The target is a STAS-like domain-containing protein from bacteria.

Target sequence: MTNMGEPFKINIFNVINSPFCIAPEDGHKIYELIVGALKEDKPVQLSFLNITMVITAFLNEAIGVLYKDFTPEMIDKIEYLDVSEDLRESFDASLDKVKSGAPIYYRHQQELDESTENILGE

Starting binder, a 67-residue minibinder: MKTLKEIFNGLSEEQKDAFLRIYYYLKIADPDDKKEMKKNMDKMIDFFFPDLSDEEKSVFREFFMSI

Computed backbone of the complex, before any changes:
Amino acid sequence: MTNMGEPFKINIFNVINSPFCIAPEDGHKIYELIVGALKEDKPVQLSFLNITMVITAFLNEAIGVLYKDFTPEMIDKIEYLDVSEDLRESFDASLDKVKSGAPIYYRHQQELDESTENILGE
Amino acid sequence: MKTLKEIFNGLSEEQKDAFLRIYYYLKIADPDDKKEMKKNMDKMIDFFFPDLSDEEKSVFREFFMSI
């Protein structure tokens, strides 16, 4: 018997305070919540309510990184809820890329500071 | 018409951070992610910079779309 217990539901909008899943560091916040739930053998429900955009870089950091420490069987049980009709095609494409082993990148604050000077210097 | 720099300097600190993060993530995005971000650019500008005039939003839009 899978002891699913009470599922751990993650409302992405409430975690990142944005309808846009673009920032790798926001993906990392979701990753940490998923890791906590997976270590407790809790079912994970990831809700995209009020999310209007998801890019692969975000999903790599939120989901792709899990493959380093968790089995595909565990990760494939994650439920993806509330994906809007307008988002469905791009979300499915991005998730497929993540599951195919696309590289996972993490941004550094130092690079952000250098970019600032370049923009404002023009 | 205000320049990009003038509009940026008038933003709150939170909005300056949002601008810089959009710029950075757009700059390093792969082609598919860049396309998706550009498709949603008007929504992002409206969400993060709701108080900008239509003219100011157009300056940001043209800048981000050029990346």

Every structure and every effect on binding described here is computed; the effects are plausible, but none has been measured.

## Design 1: A29V/F47W/F48Y

Three swaps are made in the starting binder. A29, in the loop after helix 2, has no steady target contact. F47 and F48 sit on helix 3: F47 packs against the target's P19 and F20, and F48 against F20.

This design ranks far worse, so the starting binder remains the incumbent. W47 keeps both of its contacts and Y48 adds an H-bond to the target's S18, but the whole binder shifts in its predicted pose. Perhaps the bulkier W47 fits poorly beside the other swaps, though the trio can't be separated.

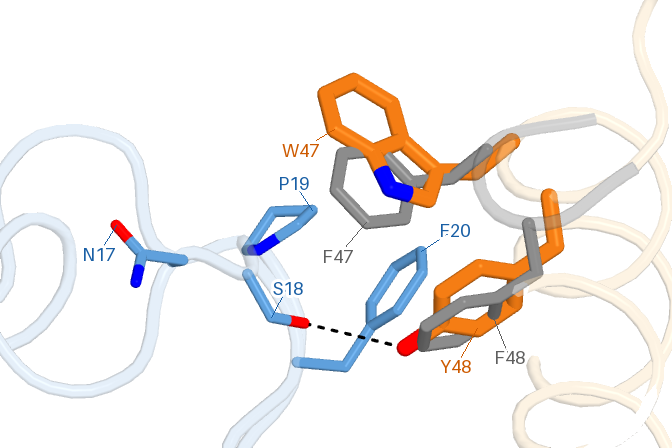
Close-up of F47W and F48Y near the target's N17, S18, P19 and F20, with old side chains in gray, new ones in orange and target residues in blue. Here and below, any dashes link polar atoms that lie close in one sampled model; the discussion ignores those that don't recur across predictions.

## Design 2: I28T/A29V/F48Y

A29V and F48Y return, again on the starting binder, now with I28T in place of F47W. I28, near the end of helix 2, packs on the target's R107.

The combination ranks better and becomes the incumbent. T28 now touches the target's Q109 and L112, V29 grazes I55 and Y106, and Y48 still packs on F20. Elsewhere, the binder's Y23 gains an H-bond to the target's E114. A small polar threonine plausibly suits the polar surface around Q109 better than isoleucine does, but no design tests it alone.

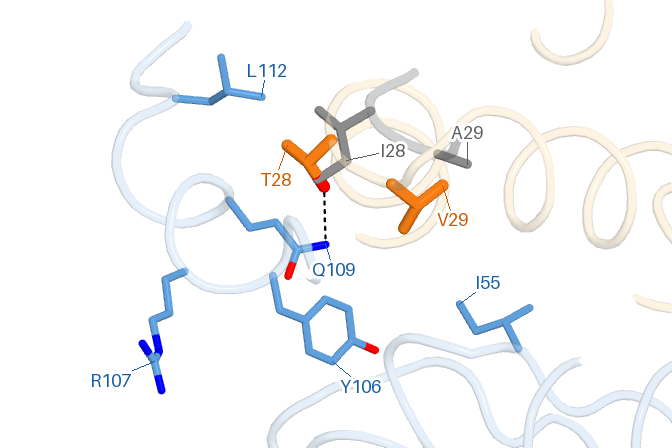
Close-up of I28T and A29V near the target's I55, Y106, R107, Q109 and L112.

## Design 3: Y25E

Y25, on helix 2, lies over the target's I22, A23 and P24. The swap replaces its aromatic ring with a shorter, negatively charged side chain.

It ranks worse, and the incumbent stays. The new E25 keeps only P24 and sits close to the target's own E25. Lost packing and repulsion between like charges are the likely reasons.

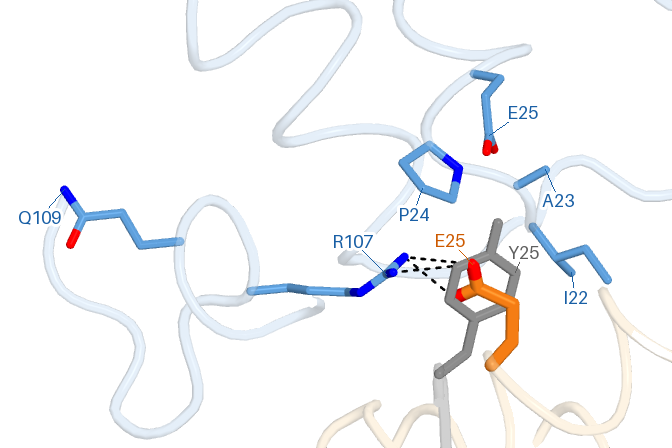
Close-up of Y25E near the target's I22, A23, P24, E25, R107 and Q109.

## Design 4: M44W

M44, on helix 3, packs on the target's F20 and M53. Tryptophan is far larger, and also greasy.

The ranking is about the same, so the incumbent is kept. W44 holds both contacts, and while the binder's K43 gains an H-bond to the backbone of the target's T52, its E36 loses M53. The site seems to tolerate the extra bulk without profiting from it.

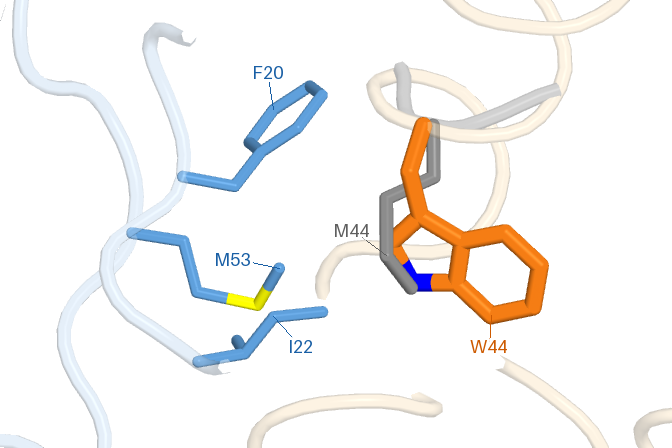
Close-up of M44W near the target's F20, I22 and M53.

## Design 5: M44Y

The same methionine, with the same two contacts, is now swapped for tyrosine.

This one is expected to hurt badly, and the incumbent is unchanged. On paper the contacts look richer: Y44 reaches the target's I22 as well as F20 and M53. Since tryptophan is tolerated here, size alone is not the explanation. The hydroxyl in a greasy spot may be the problem, but the contacts don't show it.

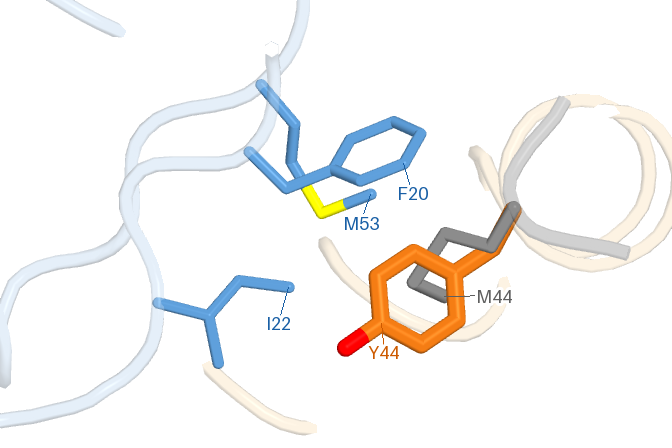
Close-up of M44Y near the target's F20, I22 and M53.

## Design 6: L4A/D30E/M44I

L4, on helix 1, packs on the target's L120. D30, in the loop after helix 2, only grazes Y105. M44 has its usual partners, F20 and M53.

Together the swaps rank worse, and the incumbent holds. I44 keeps both partners, whereas A4 and E30 have no steady contact with the target. The binder's F8 and Y23 also lose packing, on the target's T116 and E114. Trimming L4 is a reasonable suspect, since alanine is too small to replace leucine's greasy contact, but the three swaps are not separated.

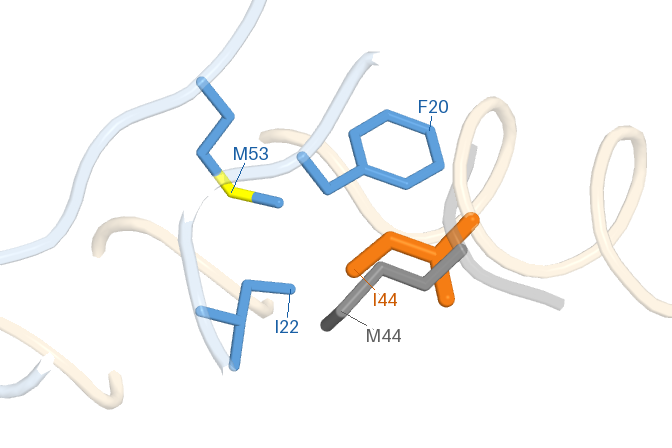
Close-up of M44I near the target's F20, I22 and M53.

## Design 7: E6Q/F8Y/R61Y

F8, on helix 1, packs on the target's T116 and L120. E6, on the same helix, and R61, on helix 4, have no steady target contact.

The result is level with the incumbent, which stays. Y8 keeps both of F8's contacts, and positions 6 and 61 still touch nothing steadily. Tyrosine retains the aromatic ring, which probably explains why the packing survives.

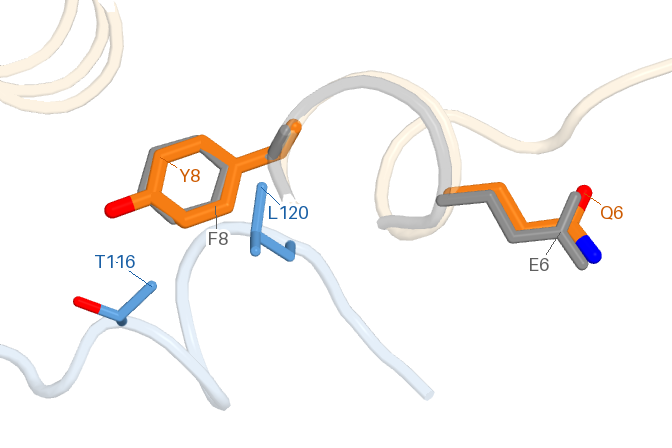
Close-up of F8Y and E6Q near the target's T116 and L120.

## Design 8: D33M

D33, at the start of helix 3, packs on the target's I55 and T56. Its side chain also H-bonds to T56 and to the backbone of T56 and A57. Methionine is greasy and carries no charge.

The design ranks far worse, leaving the incumbent in place. The model no longer places the binder reliably, so there are no new contacts to read. Methionine can't replace the aspartate's H-bonds, which is the likeliest reason.

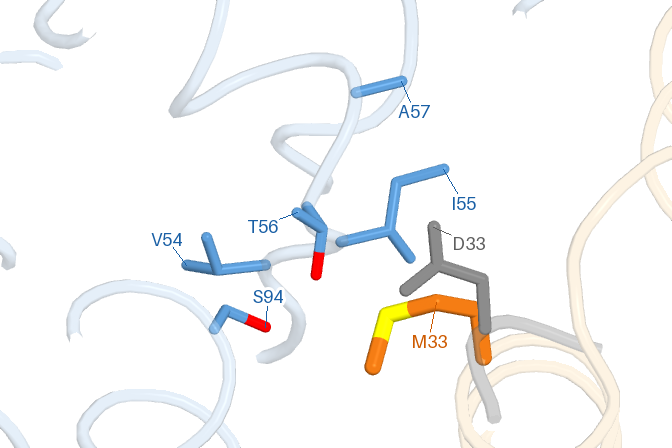
Close-up of D33M near the target's V54, I55, T56, A57 and S94.

## Design 9: Y24K

Y24, on helix 2, packs on the target's L112, and its side chain H-bonds to the backbone of E114. Lysine exchanges the ring for a flexible positive charge.

This swap is expected to help, and the design becomes the incumbent, now carrying I28T/A29V/F48Y/Y24K. K24 makes only slight contact with the target's E111, while the binder's Y25 gains an H-bond to the target's E25. A positive charge near acidic E111 and E114 is a plausible benefit, though the direct contacts are fewer than before.

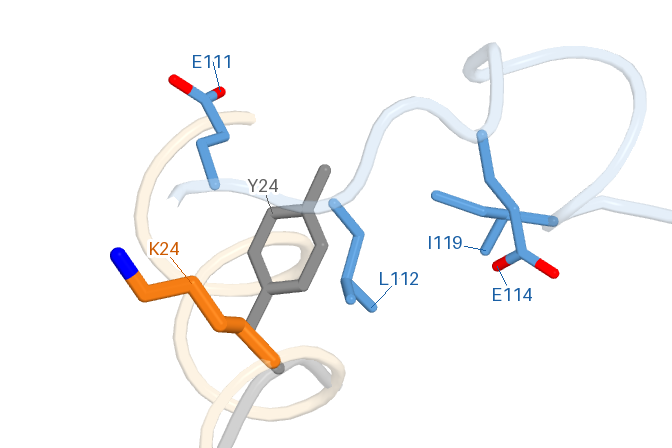
Close-up of Y24K near the target's E111, L112, E114 and I119.

## Design 10: M37Y

M37, on helix 3, packs on the target's I55. Tyrosine brings a rigid ring and a hydroxyl.

It ranks far worse, and the incumbent stays. Y37 touches more of the target, adding I22 and M53 to I55, so lost contact is not the explanation. A bulky, partly polar ring may simply suit this greasy spot poorly.

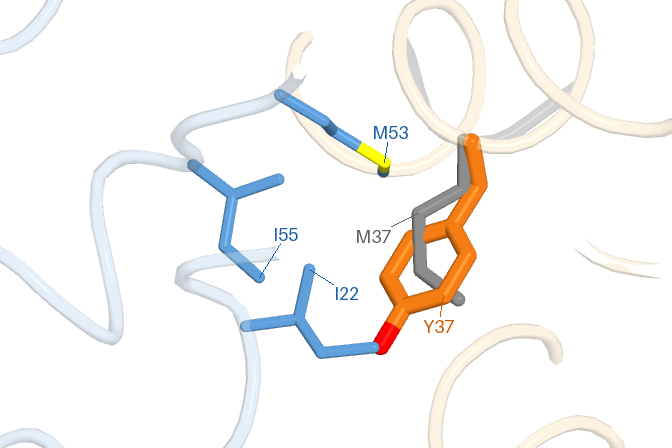
Close-up of M37Y near the target's I22, M53 and I55.

## Design 11: L4I/K5Y/E36T

On helix 1, L4 packs on the target's L120, and K5 on L120 and E122. On helix 3, E36 packs on M53 and I55.

The trio is predicted to hurt severely; the incumbent is retained. No dependable pose comes back, so the new contacts are unknown. K5Y removes a positive charge beside the target's E122, and E36T shortens a side chain that packs, but the blame can't be divided.

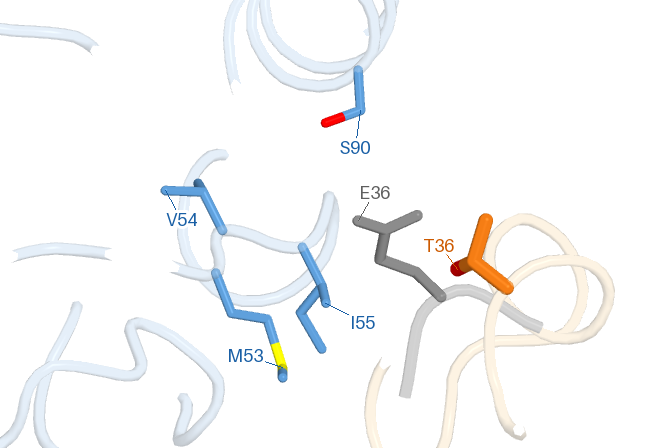
Close-up of E36T near the target's M53, V54, I55 and S90.

## Design 12: L4F/L20E/F63Y

L4 again packs on the target's L120. L20, on helix 2, lightly touches T116 and I119, and F63, on helix 4, packs on I119.

Far worse is the ranking here too, and the incumbent doesn't change. The predicted placement is unreliable. L20E puts a charge where a greasy side chain sat, a likely contributor, but the other two swaps could matter as well.

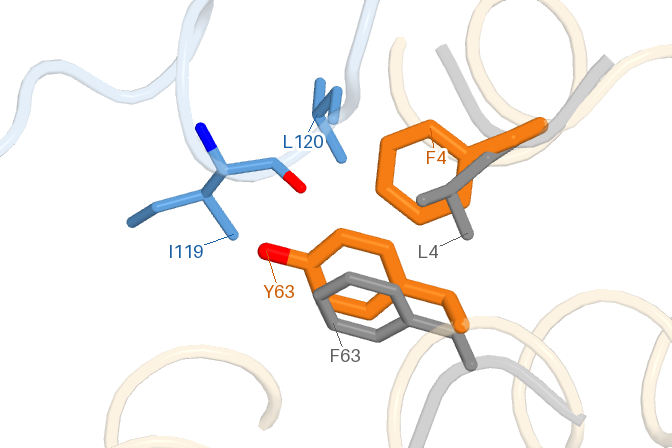
Close-up of L4F and F63Y near the target's I119 and L120, with the variant laid onto the earlier design's pose.

## Design 13: F19L/D33E/F47S

F19, on helix 2, packs on the target's L120. D33 has its H-bonds to T56 and A57, and F47 packs on P19 and F20.

This design also ranks far worse, and the incumbent survives. Again the model finds no trustworthy pose. F47S gives up a large greasy surface, and D33E keeps the charge but lengthens the side chain. Either could contribute, as could F19L.

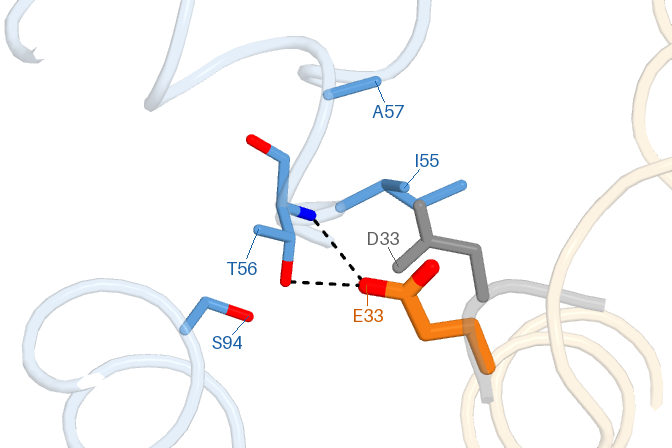
Close-up of D33E near the target's I55, T56, A57 and S94.

## Design 14: F8Y/N9D/F47W

F8 packs on the target's T116 and L120, its helix 1 neighbor N9 has no steady contact, and F47 packs on P19 and F20.

The ranking barely moves, and the incumbent is kept. W47 holds P19 and F20 and adds the target's F13, while Y8 loses its steady contacts and D9 makes none. Tryptophan is another large aromatic, so it can plausibly fill F47's role in this setting.

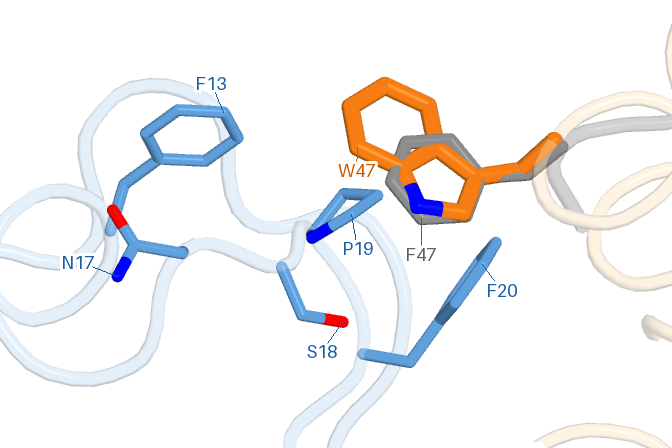
Close-up of F47W near the target's F13, N17, S18, P19 and F20.

## Design 15: K27R

K27, on helix 2, packs on the target's L112. Arginine preserves the positive charge.

The swap makes no real difference, so the incumbent stays. R27 still packs on L112 and gains a salt bridge with the target's E114. With the charge already present in lysine, the added bridge may be worth little.

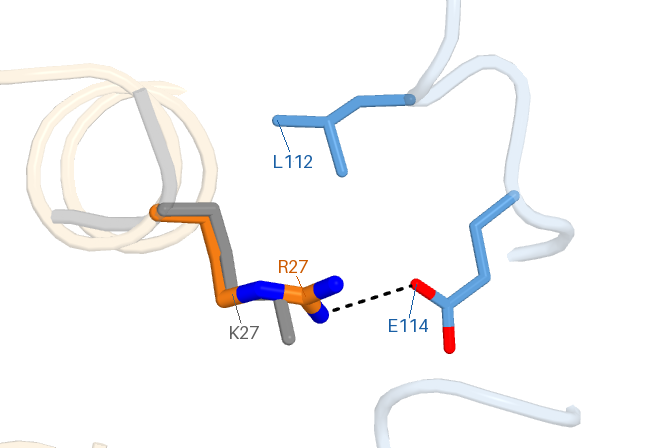
Close-up of K27R near the target's L112 and E114.

## Design 16: M44L

M44, still packed on the target's F20 and M53, is swapped for leucine.

This ranks on a par with the incumbent, which is retained. L44 keeps both contacts; the binder's K43 gains an H-bond to the backbone of T52, while E36 loses M53 and M37 loses I55. One greasy side chain stands in for another, which fits the flat result.

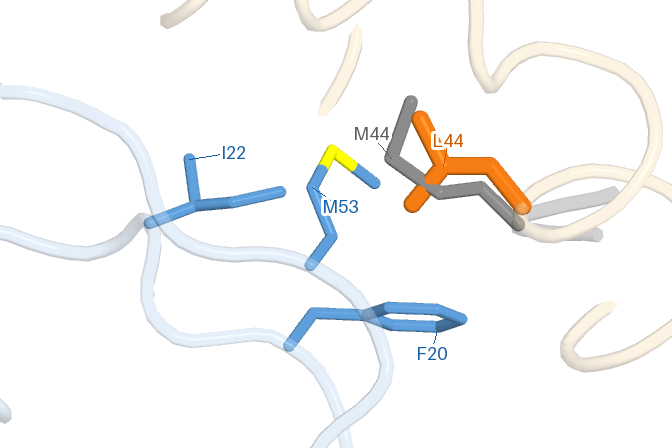
Close-up of M44L near the target's F20, I22 and M53.

## Design 17: V29I

V29, in the loop after helix 2, lightly touches the target's I55 and A57. Isoleucine is larger by one carbon.

Small as it is, the swap ranks far worse, and the incumbent stands. I29 still grazes I55 but no longer A57. The loop may lack room for the extra carbon, though the contacts hardly account for so large a drop.

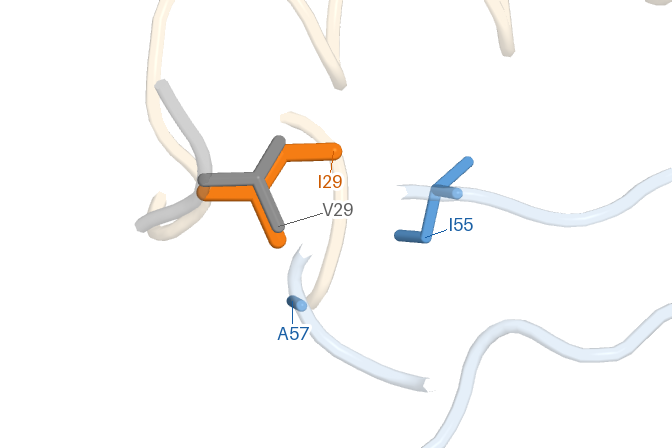
Close-up of V29I near the target's I55 and A57.

## The final design

The best design is the one reached with Y24K. It carries I28T/A29V/F48Y/Y24K and ranks better than the starting binder.

Final binder: MKTLKEIFNGLSEEQKDAFLRIYKYLKTVDPDDKKEMKKNMDKMIDFYFPDLSDEEKSVFREFFMSI

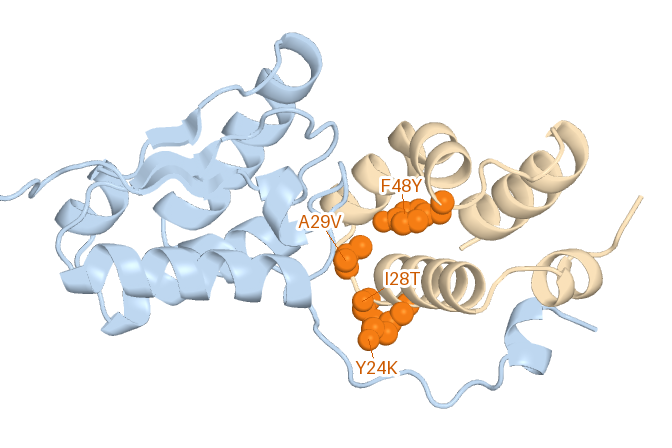
The whole final complex, with the target in pale blue, the binder in pale orange, and the side chains that differ from the start as orange spheres.

## What this target wants from a binder

The predictions favor a greasy helix 3 against the target's F20, M53 and I55. Position 44 accepts methionine, leucine or tryptophan, but not tyrosine. Position 37 is best left as methionine, since tyrosine hurts despite touching more. Position 47 wants a large aromatic: phenylalanine serves, and tryptophan is tolerated in one combination but not in another.

At the start of that helix, D33 looks essential for its H-bonds to T56 and A57. Methionine fails there alone, and glutamate fails in a group. Next to it, the loop at position 29 carries valine in the best design and does not accept isoleucine.

On helix 2, Y25 should keep its ring over I22, A23 and P24, and a negative charge beside the target's E25 should be avoided. Positive charge suits the acidic stretch around E111 and E114: lysine helps at position 24, and either lysine or arginine serves at 27.

Around L120, on the target's C-terminal helix, the binder offers L4, F8 and F19. Every design that changes L4 ranks worse, but always alongside other swaps, so keeping leucine is a cautious choice, not a proven need. Tyrosine at position 8 appears neutral.

The broadest lesson is that more contacts don't guarantee a better ranking. Y44 and Y37 both gain partners and are still expected to hurt, while K24 loses them and is expected to help.